Nanobody design against a Spirochaetaceae ribonuclease P protein

The starting design is a 118-residue nanobody set against the helices of the ribonuclease P protein component from Spirochaetaceae. All structures and binding outcomes here come from computation, not experiment.

Target sequence: MRKNLTKAEILRSKPEISIVFSSKVVYRTQGLHLRIVENDLGWSRVLFTTPRMFRGAVARNRARRHVREVYRLIKGQLRGHYDMAFVLYPGLYEFSDRFLQVETLLRRAEAIPQS

Starting nanobody: QVQLVESGGGLVQPGGSLRLSCVASGFTSSIYAMNWFRQAPGKEREFVAGVIVGYNLTYYADSVKGRFTVSRDDAKNTVYLQMNSLKPEDTGVYYCKRGDSDDMRPLWGQGTQVTVSS

Backbone model:
């Protein structure tokens, strides 16, 4: 049975989301943006969102499913406890593309070990 | 200068096996994806199987799980696709595709033909 994200791991309150999106540092690669801040909770929280220009509910849901799965696979490597917002952009991206997008941004943010 | 070359295709009877190779040259990244795709005549190219090199992570299309295995020989810069229990539905041109975090534009190989026929 795959381990899903718990309710506690989902970033969902407006004030907490606002704090993350107020960060002046944005990590960007083609197809994905990340805003990330440290928190004091003892665990990390994540939001996966799409911009309004990302058309098509099926395509948006596929992108969210892929990035959520990637995050589940990589979250054990996080070096600290963070609040994170991933903004998913449209494109012809397979699972492995989304893996590389997430990995690259977390590595650039120094949130996972350097390779 | 950068290049991907597939080999190992051929004609095989249903139930048979083949091993495809994808040799990479001209690349320097330590973390990248190597994926196998296939295309049957008149159909779109479809994902088959792949690996994230740098992580211990392989993944497969549902139609090939349990029959196909991806492996690597890093000394030879080669990724393999072991195809067992082949079916006529597996017929097509097999392509390897490399994705890198430093260059998000994919690179494709030329393809190798696999024909499963009685």

Numbering is sequential along each chain, not by an antibody scheme. Target residues are labelled as such; all others are the nanobody's.

In CDR2, I52, Y55, L57 and Y59 cover a patch formed by target L73, Q77, F95, S96, F99 and E103. In CDR1, I31 rests on target E103 and S115, and N35 hydrogen-bonds to target S96. In CDR3, S101 meets target T104 and M104 meets target Q30.

Round 1. S30N/Y55I changes a serine that grazes target S115 and a tyrosine that lies against target Q77, F99 and E103, hydrogen-bonding to the last. The variant is a far poorer predicted binder. No reliable pose emerges; losing the ring may matter, though S30N could contribute.

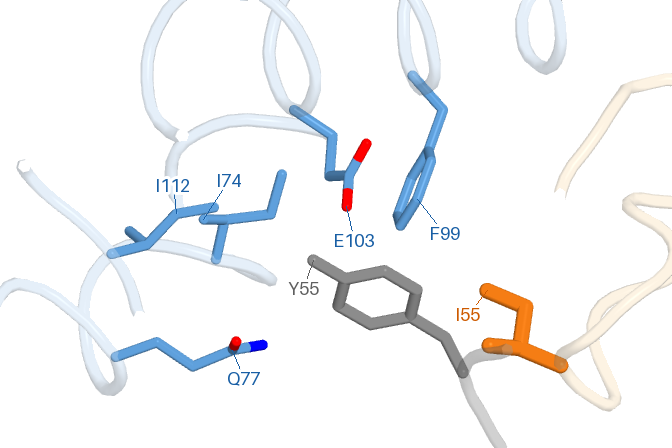
Y55I beside target Q77, F99 and E103, with the old side chain gray, the new one orange and target residues blue. Only one of the repeated predictions is pictured each time, with dashes for its possible hydrogen bonds; a bond that most other predictions lack is treated as absent in the text.

Round 2. Y32E/I52V alters a light contact with target L100 and the isoleucine seated on target S96 and F99. This is expected to reduce affinity sharply. The complex cannot be placed with confidence. Added charge or reduced bulk near hydrophobic surface could be responsible.

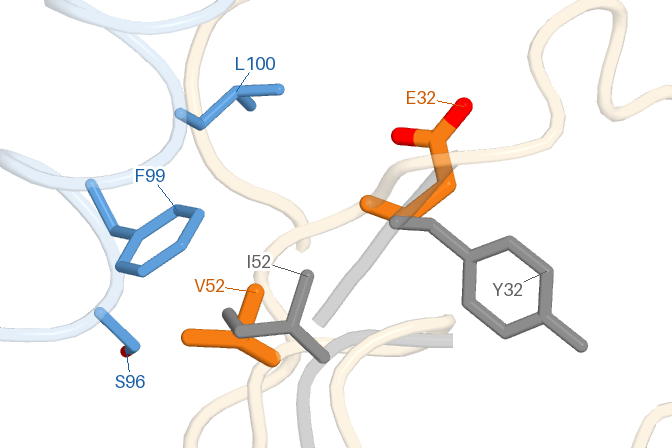
I52V and Y32E near target S96, F99 and L100.

Round 3. Y55F/L57V/D100N removes the hydroxyl that bonds to target E103, shortens a leucine touching target L73, F95 and F99, and neutralizes an aspartate skimming target L100. The mutations are predicted to destabilize the complex. F55 keeps the packing without the hydrogen bond, and V57 reaches only target F99. Either loss might count here.

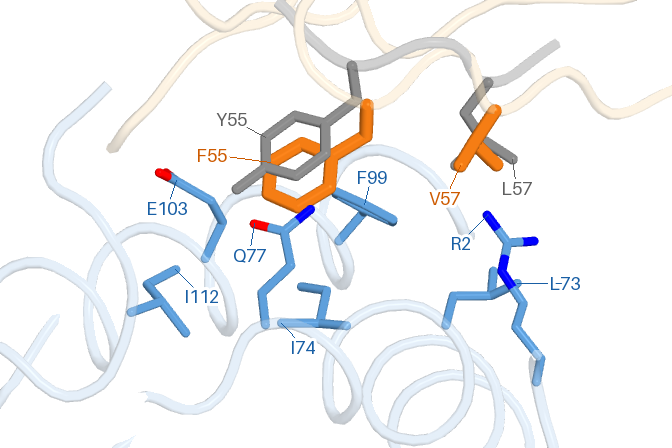
Y55F and L57V with target L73, Q77, F99 and E103.

Round 4. Y55F/S101I removes the same hydroxyl and enlarges the serine against target T104. A much poorer predicted binder results, with no dependable pose. Since F55 still docks in round 3, suspicion falls on S101I, though it is not isolated.

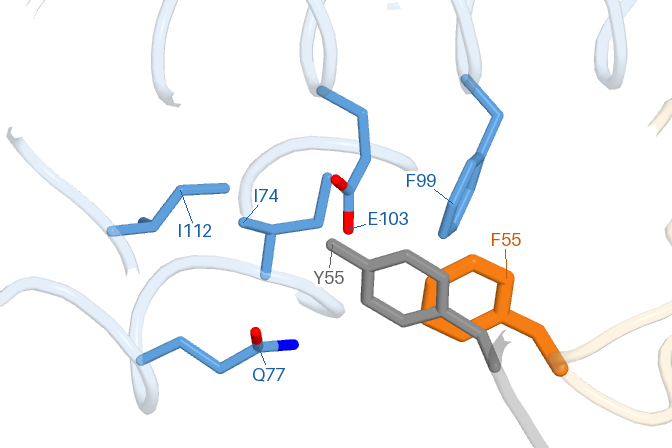
Y55F beside target Q77, F99 and E103.

Round 5. A33M/I52L/G99S enlarges two small residues that brush target L100 (A33 also skims target S96) and reshapes the isoleucine on target S96 and F99. Expected affinity drops steeply. Crowding is plausible, but there is no trustworthy pose to show it.

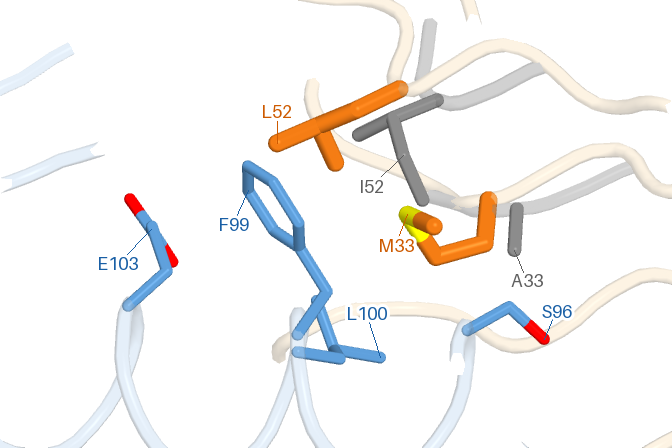
A33M and I52L near target S96, F99 and L100.

Round 6. I31W/Y55S adds bulk against target E103 and S115 and strips the ring from target Q77, F99 and E103. The pair is predicted to destabilize the complex severely. Docking is uncertain; serine probably covers too little surface, and W31 may not fit.

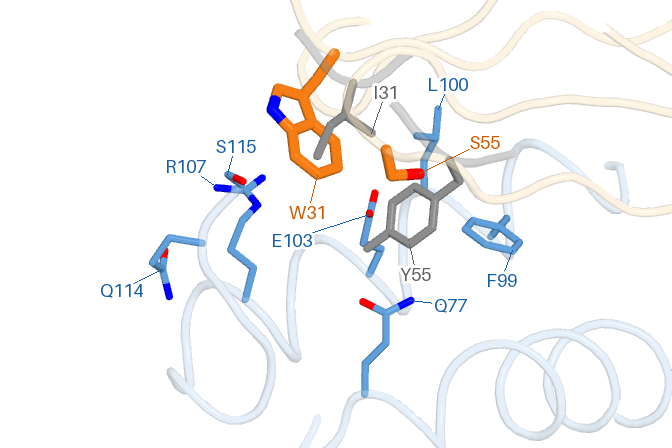
I31W and Y55S near target Q77, F99, E103 and S115.

Round 7. Y55W/L57Y/G99Q enlarges both CDR2 residues flanking target F99, along with the glycine grazing target L100. This is a better predicted binder and becomes the running best. W55 bonds to target E103 as tyrosine did and extends to target I74 and I112. Y57 leaves target F99, keeps target L73 and F95, and hydrogen-bonds to target R2. Q99 settles on target L100, D102 gains hydrogen bonds to target T29 and Q101, and S101 leaves target T104. Wider hydrophobic coverage probably helps, but no single mutation can be credited.

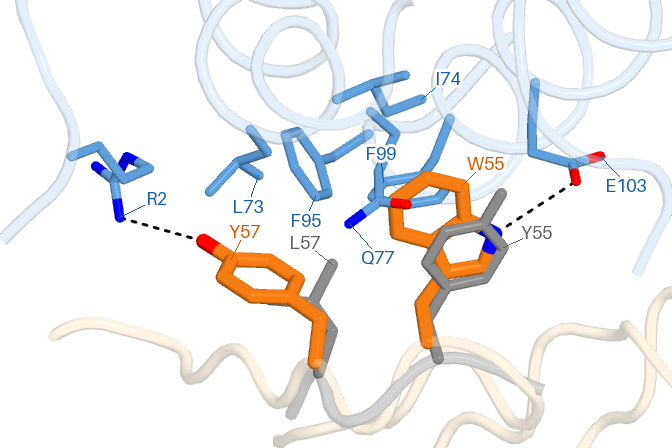
Y55W and L57Y among target R2, L73, I74, F95, F99 and E103.

Round 8. D100F/D102H replaces two CDR3 aspartates, one skimming target L100 and the other bonded to target T29 and Q101. The changes are expected to reduce affinity greatly. F100 gains no packing and H102 makes no lasting contact. Later designs fare well without those hydrogen bonds, so their loss is an incomplete explanation.

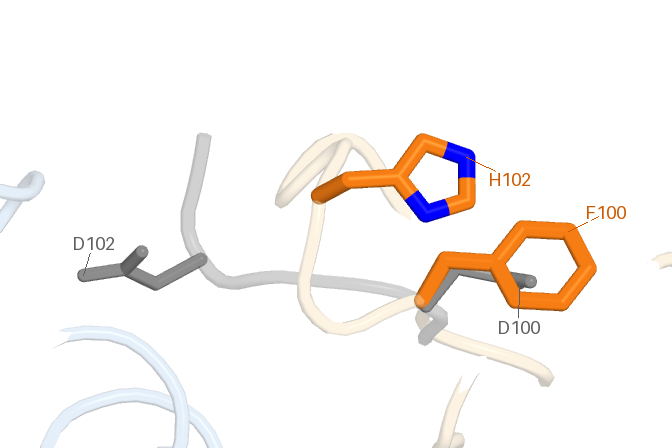
D102H and D100F, with the old binder laid onto the new pose and no target residue close enough to draw.

Round 9. W55Y/Q99L restores tyrosine where the indole spans target I74 to I112, and replaces the glutamine on target L100. The result is a poorer predicted binder. Y55 misses target I112 and bonds to target Q77 instead of E103. L99 touches target D97 and L100, while D102 loses its hydrogen bonds. The smaller ring, or a nonpolar group beside an aspartate, may be the cost.

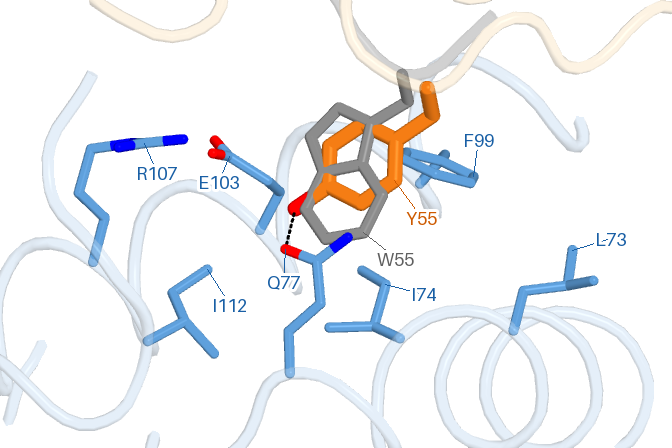
W55Y among target I74, Q77, F99, E103 and I112.

Round 10. Y32R/D100E/D102S changes two residues at the fringe of target L100 and the aspartate bonded to target T29 and Q101. Together they are predicted to destabilize the complex. R32 forms a salt bridge with target E103 but sits close to target R107, and S102 keeps the bond to target T29. I31 and W55 stop packing on target E103, so charge repulsion and disturbed packing may outweigh the new bridge.

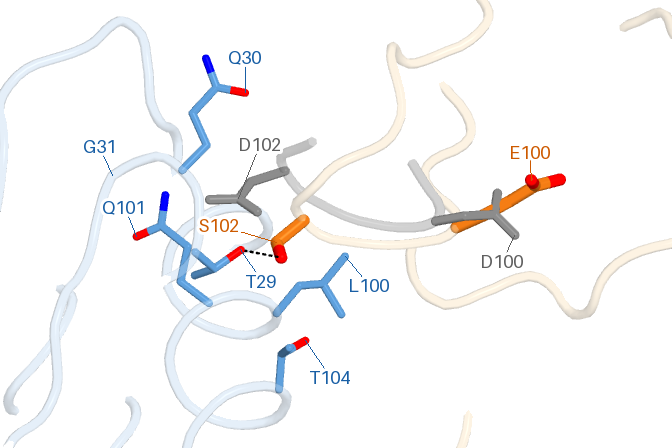
D102S and D100E near target T29, L100 and Q101.

Round 11. D100E/M104F/P106T lengthens the aspartate skimming target L100 and replaces two CDR3 residues that have no persistent contact in the running best. Predicted binding is essentially unchanged, and the mutations are not kept. F104 lies on target T29, L100 and Q101, and Q99 bonds to target D97. D102 trades its hydrogen bonds for a salt bridge with target R107. Gains and losses seem to cancel.

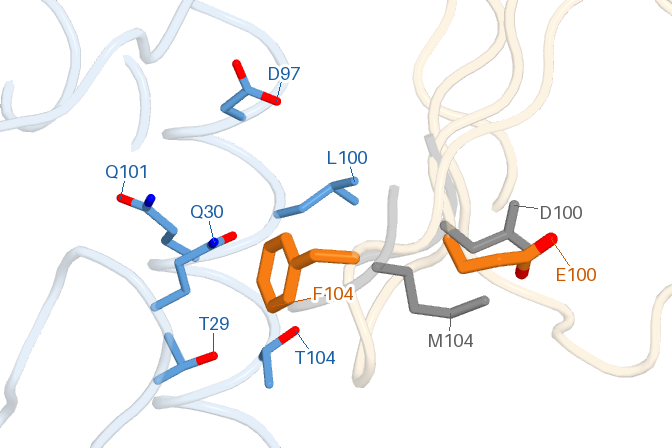
M104F and D100E near target T29, L100 and Q101.

Round 12. D100E/M104F repeats the changes to that fringe aspartate and unengaged methionine, leaving P106. Expected affinity again holds level, so the running best stays. F104 touches target Q30, and D102 loses its hydrogen bonds. Comparison with round 11 suggests P106T does little here.

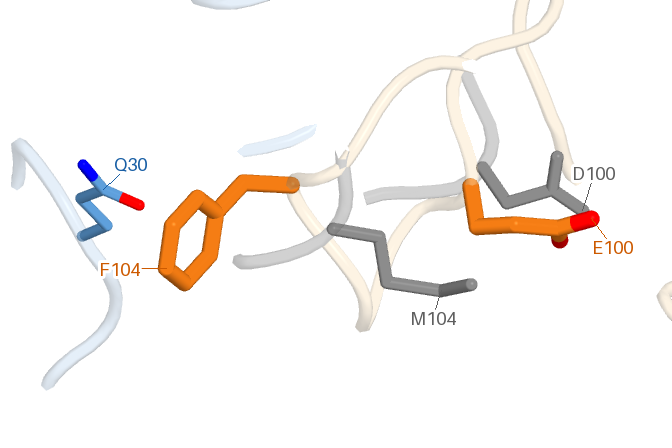
M104F and D100E with target Q30.

Round 13. Y57V/D100E/M104F combines that pair with shrinking the tyrosine that bonds to target R2 and rests on target L73 and F95. The set is expected to enhance affinity, and all three are carried forward. V57 contacts target F99, and F104 meets target Q30 and Q101; D102 again loses its hydrogen bonds. Only Y57V separates this from round 12, so it earns the credit. Valine may sit well beside W55, since it accompanies F55 in the losing round 3.

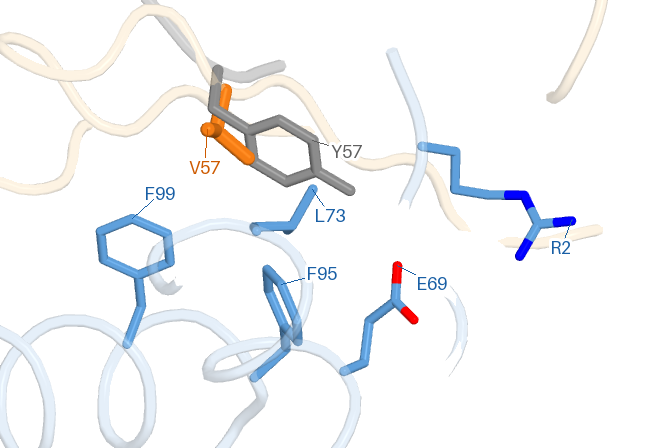
Y57V near target R2, L73, F95 and F99.

Round 14. I52A/Y59R trims the isoleucine on target S96 and F99 and replaces the ring on target F95 and S96. The variant is a poorer predicted binder. A52 keeps its neighbours and R59 forms a salt bridge with target E69, but W55 loses target I112 and its bond to target E103. The nanobody appears to shift, giving up useful packing.

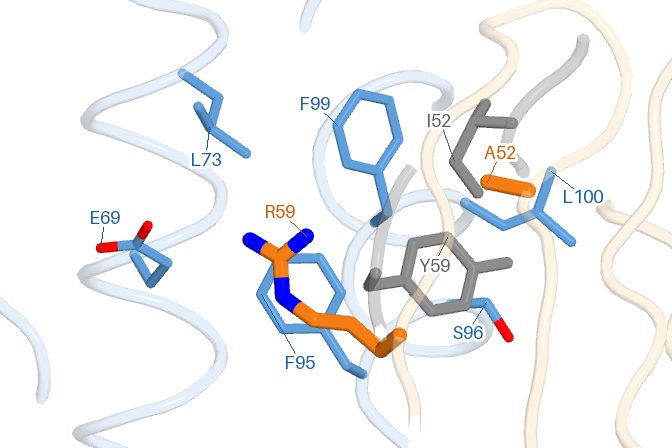
Y59R and I52A near target E69, F95, S96 and F99.

Round 15. N35H/V57L/F104M replaces the asparagine bonded to target S96 and reverts the residues on target F99 and on target Q30 and Q101. This is predicted to destabilize the complex heavily, leaving no credible pose. L57 and M104 both dock in the starting design, making N35H the likeliest cause, though unproven.

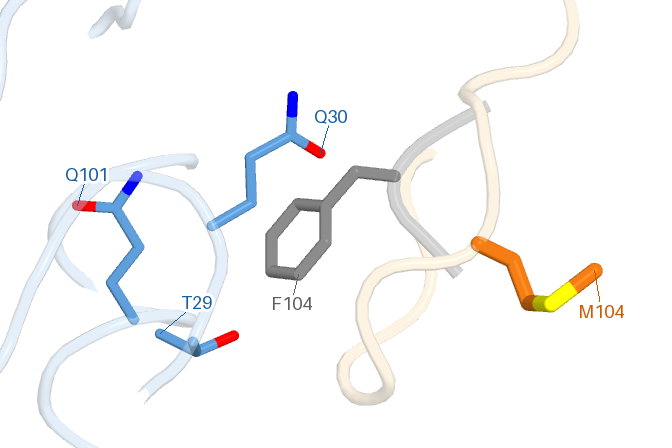
F104M beside target T29, Q30 and Q101.

Round 16. N56G/P106T changes one residue each in CDR2 and CDR3, neither in steady contact with the target. The design is a better predicted binder, and both are kept. They still make no lasting contact, but V57 gains target F95, Q99 bonds to target D97, and S101 bonds to target E103 as W55 stops doing so. Given the earlier neutrality of P106T, glycine may be letting CDR2 settle, an inference the contacts cannot confirm.

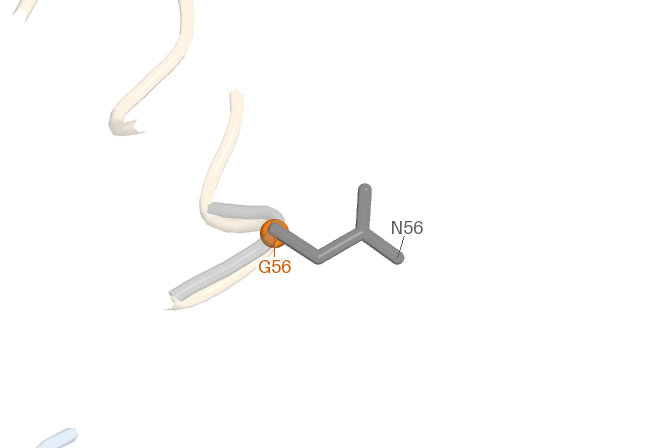
N56G, with no target residue close enough to draw.

The round 16 design is the overall best, a far better predicted binder than the start, with a confidently modelled interface. It carries Y55W/N56G/L57V/G99Q/D100E/M104F/P106T.

Final nanobody: QVQLVESGGGLVQPGGSLRLSCVASGFTSSIYAMNWFRQAPGKEREFVAGVIVGWGVTYYADSVKGRFTVSRDDAKNTVYLQMNSLKPEDTGVYYCKRQESDDFRTLWGQGTQVTVSS

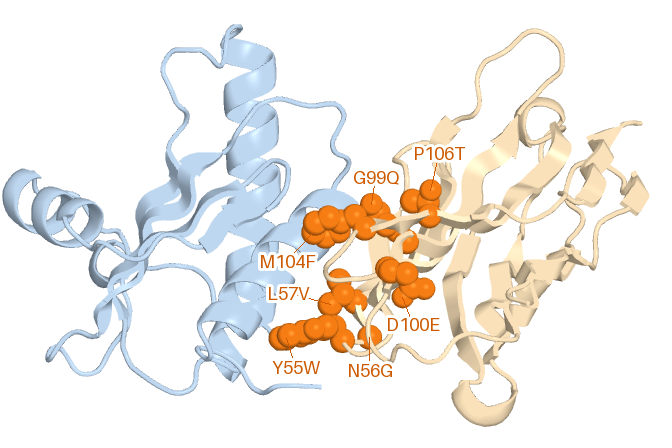
The final complex, with the target pale blue, the nanobody pale orange and side chains that differ from the start as orange spheres.

The predictions favor hydrophobic coverage around target F99: a large aromatic at 55 reaching target I74 and I112, compact V57 on target L73, F95 and F99, and retained I52 and Y59, with I31 against target E103. Glycine at 56 may assist.

Around that patch they favor polar partners: N35 for target S96, Q99 for target D97, and small S101 for target E103, T104 and R107. In the final model, acidic D102 forms salt bridges with target R107 and R108. F104 covers target T29, Q30, L100 and Q101, though it brings no clear gain when first introduced.

The predictions disfavor designs that shrink 55, replace N35, I52, S101 or D102, put positive charge near target R107, or trade packing for a salt bridge. These warnings come from combined mutations, so each is provisional.